User: The target is a DNA-binding transcriptional regulator from Gammaproteobacteria.

Target sequence: MKRRSIEPRQPRTQTEESLCRALLSMRTVAEMRDFLRDLCTPAEVEALVDRWSVVPHLLTATPYREIHELTAVSITTIGRVARYLNQGNGGYLAAVARAQHARKPRRAIGASREQGNALRVTNTSAKPIRPRRSPEVRA

Starting minibinder: SPFDFEAAYREIRRLLREIRRLYREHDFNPRLAERFARIQERIREFEQSSYPPAEAAAILKQLIRQLQVLVVSLEYAIAQAAAAQ

Reply: All structures and binding effects discussed here are predicted by computation, not measured.

User: Give me a call on Y9I/Q68E in the binder: keep, cut, or indifferent?

Reply: Indifferent; predicted binding is flat, so the start remains the working design. In helix 1, I9 gives up the tyrosine's packing against target I129 and R130, and the binder repositions. In helix 3, E68 touches target L93 just as glutamine does.

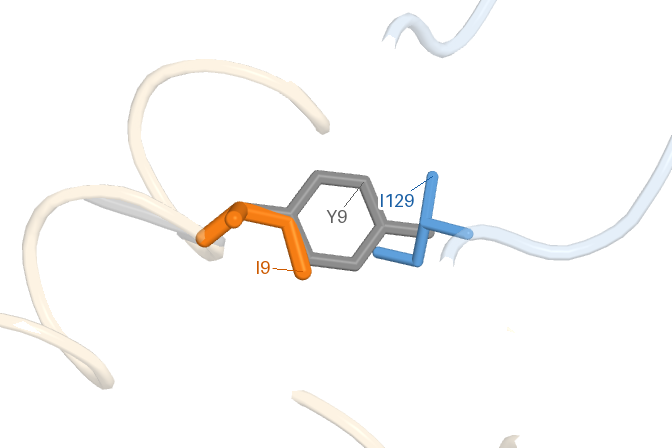
Y9I near target I129, with the old binder overlaid on the new pose; close-ups show old side chains gray, new ones orange and target residues blue. Each close-up shows one of several predicted models, with close polar atoms joined by dashes; the text goes by what most predictions agree on, which may be fewer bonds.

User: Is the effect of F46Y/S73G on affinity positive, negative, or null?

Reply: Positive, as predicted, and this becomes the working design. Y46 in helix 2 grazes target I129 and R132, where phenylalanine has no lasting contact. G73 in helix 3 gives up serine's hydrogen bond to the target's L59 backbone and only brushes L59 and T60. As the binder shifts, its R35 and R65 gain hydrogen bonds to the backbones of L59 and L85, respectively, while its Q68 leaves L93 and its Y76 leaves L59. Glycine may allow a better seating, but neither edit is tested alone.

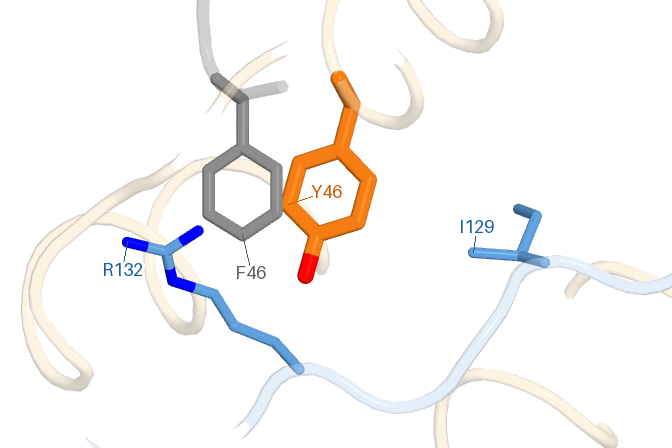
F46Y beside target I129 and R132.

User: Thinking about E47F/R65L. Worth it?

Reply: Not for binding; no change is expected, so neither carries forward. F47 in helix 2 loses glutamate's contact with target I129. L65 cannot make arginine's hydrogen bonds to the target backbone at L85 and G88, but lies against N86, Q87 and G88, which may compensate. Binder Q68 regains L93, while V69 leaves it and V72 leaves V96.

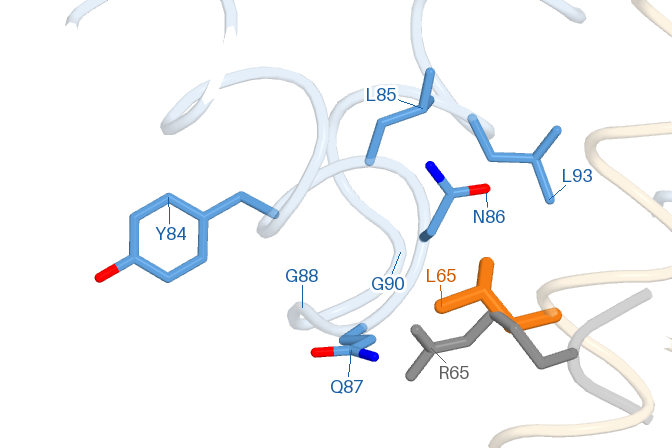
R65L with the target's Y84 to G88 stretch, G90 and L93.

User: Does Y9E/I12V/Y23R/A33S retain less affinity than the working design?

Reply: No, it is predicted to retain about the same, and we stay put. E9 merely skims target R130, replacing tyrosine's packing on I129 and P131 and its hydrogen bond to the R132 backbone. Also in helix 1, V12 loses I129, and R23 loses L119 and V121. Position 33 in helix 2 has no stable contact either way. These helix 1 contacts with the target's tail look dispensable.

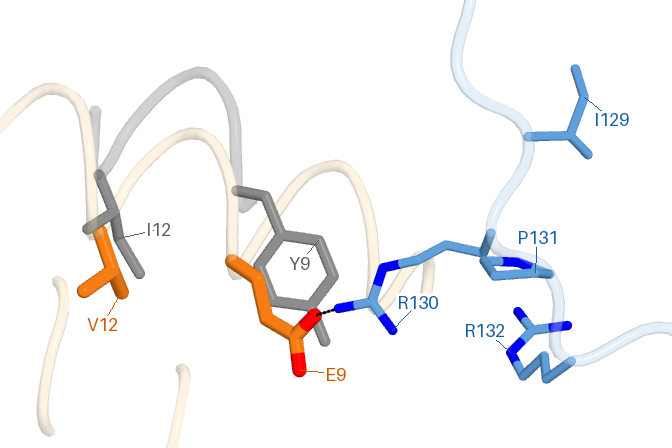
Y9E and I12V near target I129 to R132.

User: Would Y9K/F36M/Q40T/Y76D outcompete the working design?

Reply: No, it is predicted to lose badly and is dropped. It has no reliable placement, so only the old contacts can be read. Besides Y9's tail contacts, helix 2's F36 and Q40 meet target N123 and T124, with Q40 hydrogen bonding to the N123 backbone. Helix 3's Y76 rests on target P56 and Q100. A short, charged aspartate may replace that ring poorly, though the edits cannot be separated.

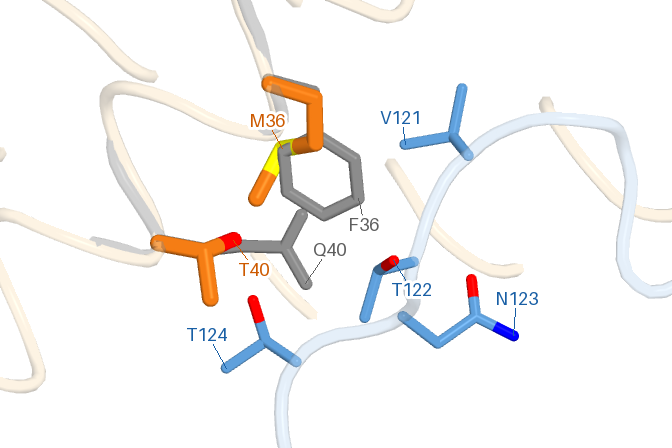
Q40T and F36M overlaid on the earlier pose, near target V121 to T124.

User: Keep, cut, or indifferent on R65V/A82W?

Reply: Cut; predicted binding worsens. V65 keeps target N86 but loses the backbone hydrogen bonds, without leucine's reach to Q87 and G88. Late in helix 3, W82 gains packing on target P105, where alanine has no contact, but the pair still falls short.

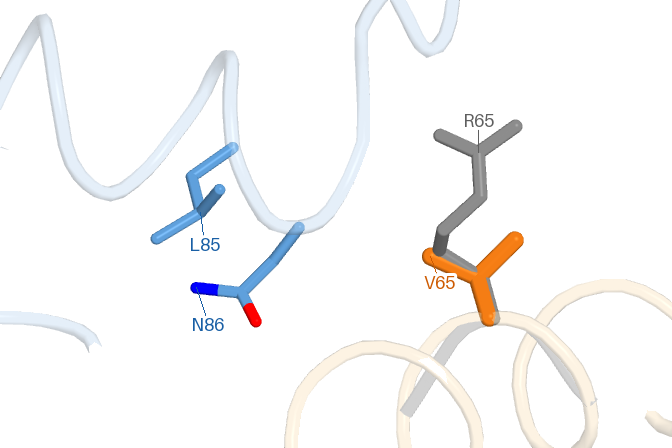
R65V beside target L85 and N86, with the old binder overlaid on the new pose.

User: Is Q40T/S49D/P52D/R65N positive, negative, or null for affinity?

Reply: Negative in the prediction, so it is set aside. T40 loses target N123 and T124. In the loop after helix 2, the aspartates lose faint contacts with target R132 and P135. N65 touches N86 and hydrogen bonds to its backbone, but no longer bonds to L85 or G88. Shortening position 65 may again contribute.

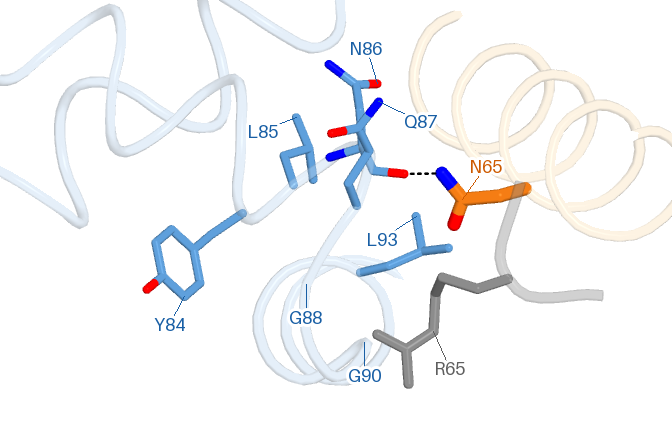
R65N with target Y84 to G88, G90 and L93.

User: I'm considering Y46H/G73R. Worth it?

Reply: Probably not; predicted binding falls sharply, with no dependable docking, and we leave it. Y46 only grazes target I129 and R132, whereas G73 sits beside L59 and T60. A bulky arginine plausibly crowds that spot, although H46 could share the blame.

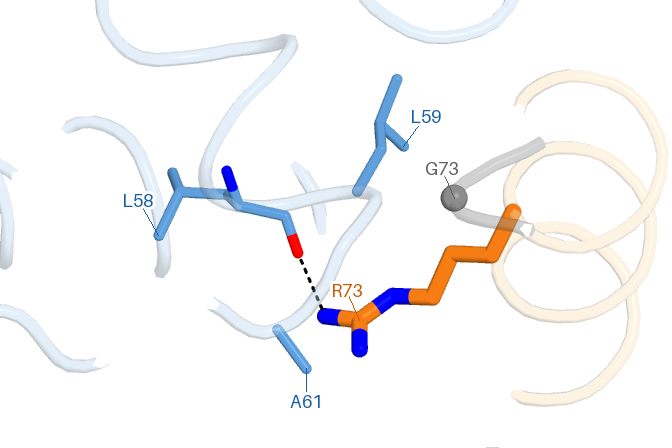
G73R near target L58, L59 and A61.

User: Does R13Y/L32S/A37W/Q40G retain less affinity than the working design?

Reply: Yes, far less is predicted, so it is discarded. Its placement is too uncertain to assign contacts. Beforehand, helix 1's R13 touches target P128; in helix 2, L32 packs against T60, Q40 bonds to N123 and A37 has no regular partner. Serine removes nonpolar surface and glycine can weaken a helix, but the cause is unresolved.

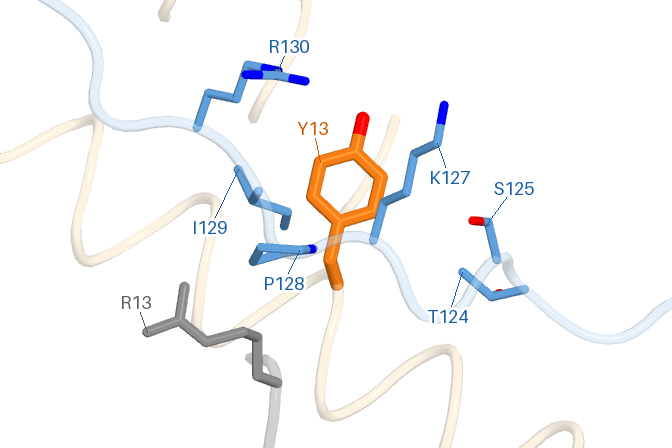
R13Y overlaid on the earlier pose, near target T124, S125 and K127 to R130.

User: Would L32N/E47D outcompete the working design?

Reply: No, it is expected to lose, so the working design stands. Polar N32 trades leucine's packing on target T60 for glancing contact with L59 and A61, and binder N29 loses its hydrogen bond to the T60 backbone. Shorter D47 only skims P128 to R130 instead of resting on I129. Since E47F/R65L loses I129 without apparent cost, position 32 is the likelier cause.

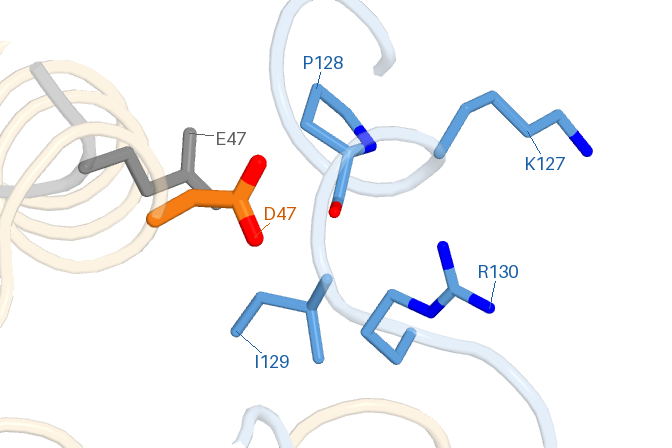
E47D near target K127 to R130.

User: Your call on Y9R/V69I: keep, cut, or indifferent?

Reply: Keep; predicted binding improves, making this the working design. R9 sheds tyrosine's tail contacts as the binder shifts. In helix 3, I69 retains valine's contacts with target L85 and L93 and adds N86. Its extra carbon plausibly fills this largely nonpolar patch better, though the edit is not isolated.

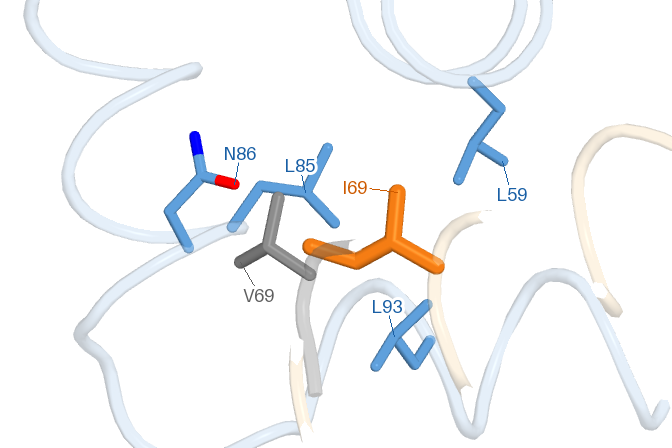
V69I among target L59, L85, N86 and L93.

User: Is the effect of S49G/S50T positive, negative, or null?

Reply: Null, as modelled, so neither is adopted here. Both loop positions lack a persistent target contact before and after, although the binder's placement changes.

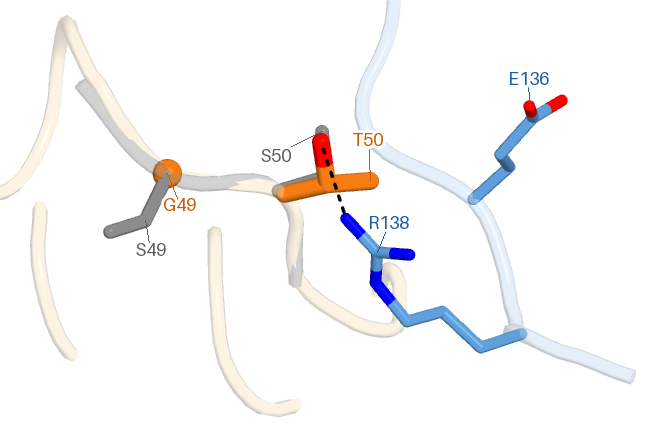
S50T and S49G near target E136 and R138, with the old binder overlaid on the new pose.

User: What about E47N/S49G? Worth it?

Reply: Not for binding; the prediction is level, and we stay put. E47 has no stable partner in the working design, and N47 only brushes target R120 and V121. Position 49 remains out of contact.

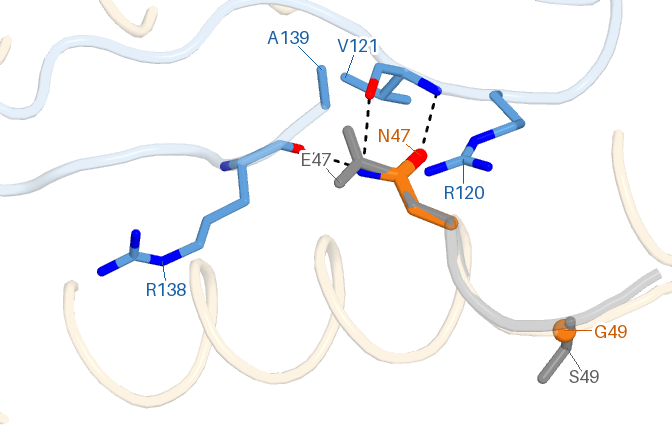
E47N and S49G with target R120, V121, R138 and A139, the old binder overlaid on the new pose.

User: Does L32V/R65T retain less affinity than the working design?

Reply: Yes, much less by prediction, so it goes. V32 keeps target T60 but loses A61. T65 forfeits arginine's backbone hydrogen bonds and only grazes L85 and N86. Both replacements are shorter and branch near the backbone, which probably limits their reach.

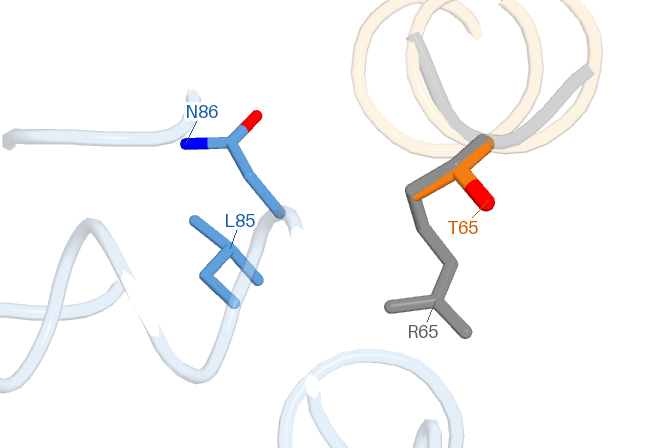
R65T near target L85 and N86, with the old binder overlaid on the new pose.

User: Would R9I/E75T outcompete the working design?

Reply: Plausibly not; they are evenly matched in the prediction, so nothing changes. Neither residue at position 9 holds a target contact. In helix 3, T75 settles against target Q100, which glutamate only skims. Arginine's apparent dispensability hints that V69I drives the earlier gain.

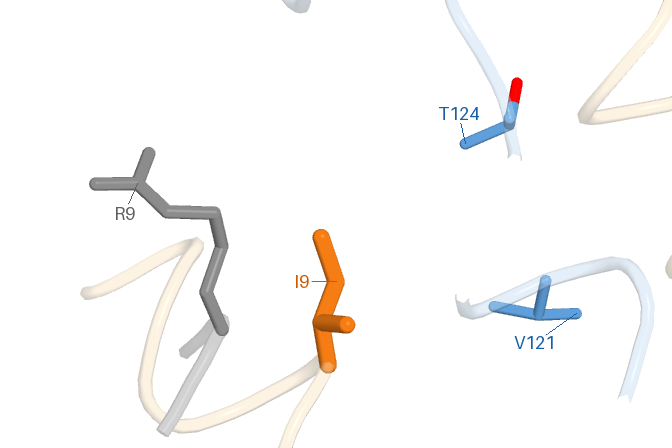
R9I with target V121 and T124.

User: Give me a call on E47N/S50T/L70Q/V71A.

Reply: Keep; computed binding improves, and this becomes the working design. The binder shifts, and N47 gains a backbone hydrogen bond with target R132. Loop position 50 and helix 3 positions 70 and 71 have no lasting target contact before or after. E47N and S50T each give a flat prediction when paired with S49G, so the contacts do not settle which edits help.

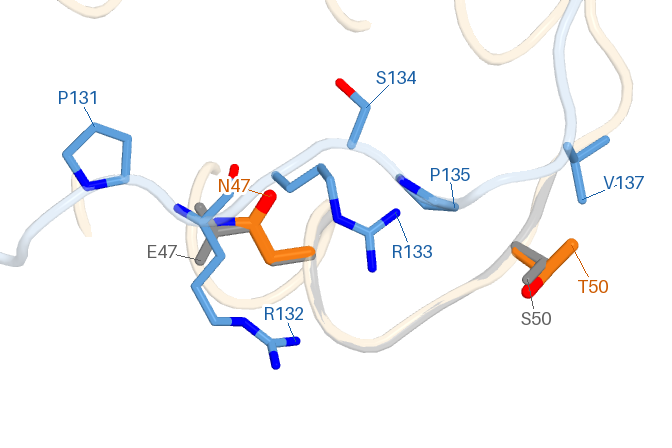
E47N and S50T near target P131 to P135 and V137, with the old binder overlaid on the new pose.

User: Is P53L/Y76K positive, negative, or null for affinity?

Reply: Strongly negative in the prediction, with no trustworthy binding position, so it is dropped. P53, early in helix 3, has no regular target partner, whereas Y76 lies against target P56 and T60. As with Y76D, a charge replaces the ring, suggesting that this surface favors the aromatic side chain. Losing proline could also alter the binder's shape.

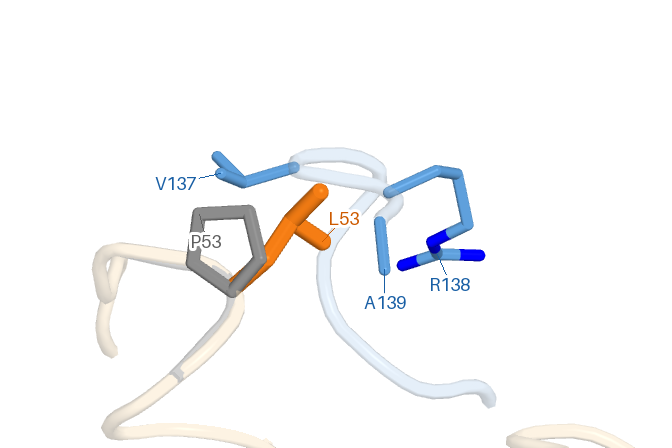
P53L overlaid on the earlier pose, near target V137 to A139.

User: Thinking about E6D/E75N. Worth it?

Reply: Not for binding; no change is expected, and the working design stays. Position 6 in helix 1 is out of contact either way. N75 keeps a light touch on target Q100 and adds one on K104.

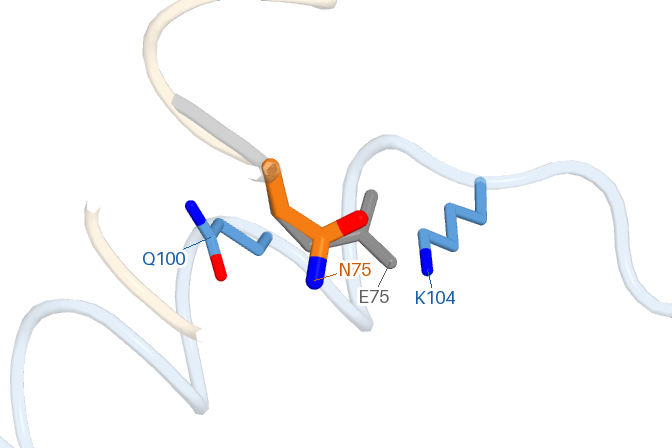
E75N near target Q100 and K104, with the old binder overlaid on the new pose.

User: Which design is best overall?

Reply: The one carrying Y9R/F46Y/E47N/S50T/V69I/L70Q/V71A/S73G. Its predicted binding is far better than the start's, and its interface is modelled with confidence.

Final sequence: SPFDFEAARREIRRLLREIRRLYREHDFNPRLAERFARIQERIREYNQSTYPPAEAAAILKQLIRQLQIQAVGLEYAIAQAAAAQ

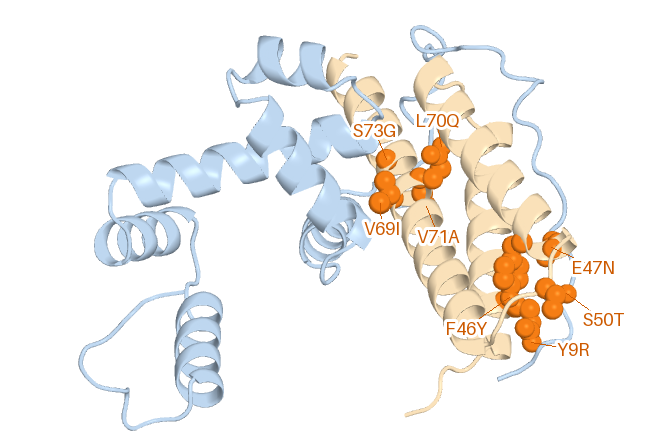
The final complex, with the target pale blue, the binder pale orange and side chains that differ from the start as orange spheres.

User: What does this target want from a binder?

Reply: The predictions favor nonpolar packing from helix 3: binder I69 against target L85, N86 and L93, V72 against L59, L93 and V96, and the Y76 ring against P56 and T60. They also favor glycine at 73, and leucine at 32 in helix 2, covering target T60 and A61.

Arginines supply polar contacts around this patch. Binder R65 hydrogen bonds to the backbone of L85 and G88, though leucine appears tolerated there. Binder R35 bonds to the backbone of L58 and L59, and R31 lies against A61 and P63 while forming a salt bridge with E66. Like V72, these two are never varied, so their importance is inferred from contacts alone.

Contacts with the target's tail change from pose to pose and look less dependable. Binder R20, Q40 and N47 end up meeting P128, I129 and R132, respectively, while R9 sits near the like charge of target R138. Positions 9 and 75 seem permissive.

Although every variant combines edits, the predictions argue against a charge at 76, arginine at 73, smaller or polar residues at 32, and valine, threonine or asparagine at 65. Variants replacing Q40 also fare worse in the predictions, so glutamine is the safer choice there.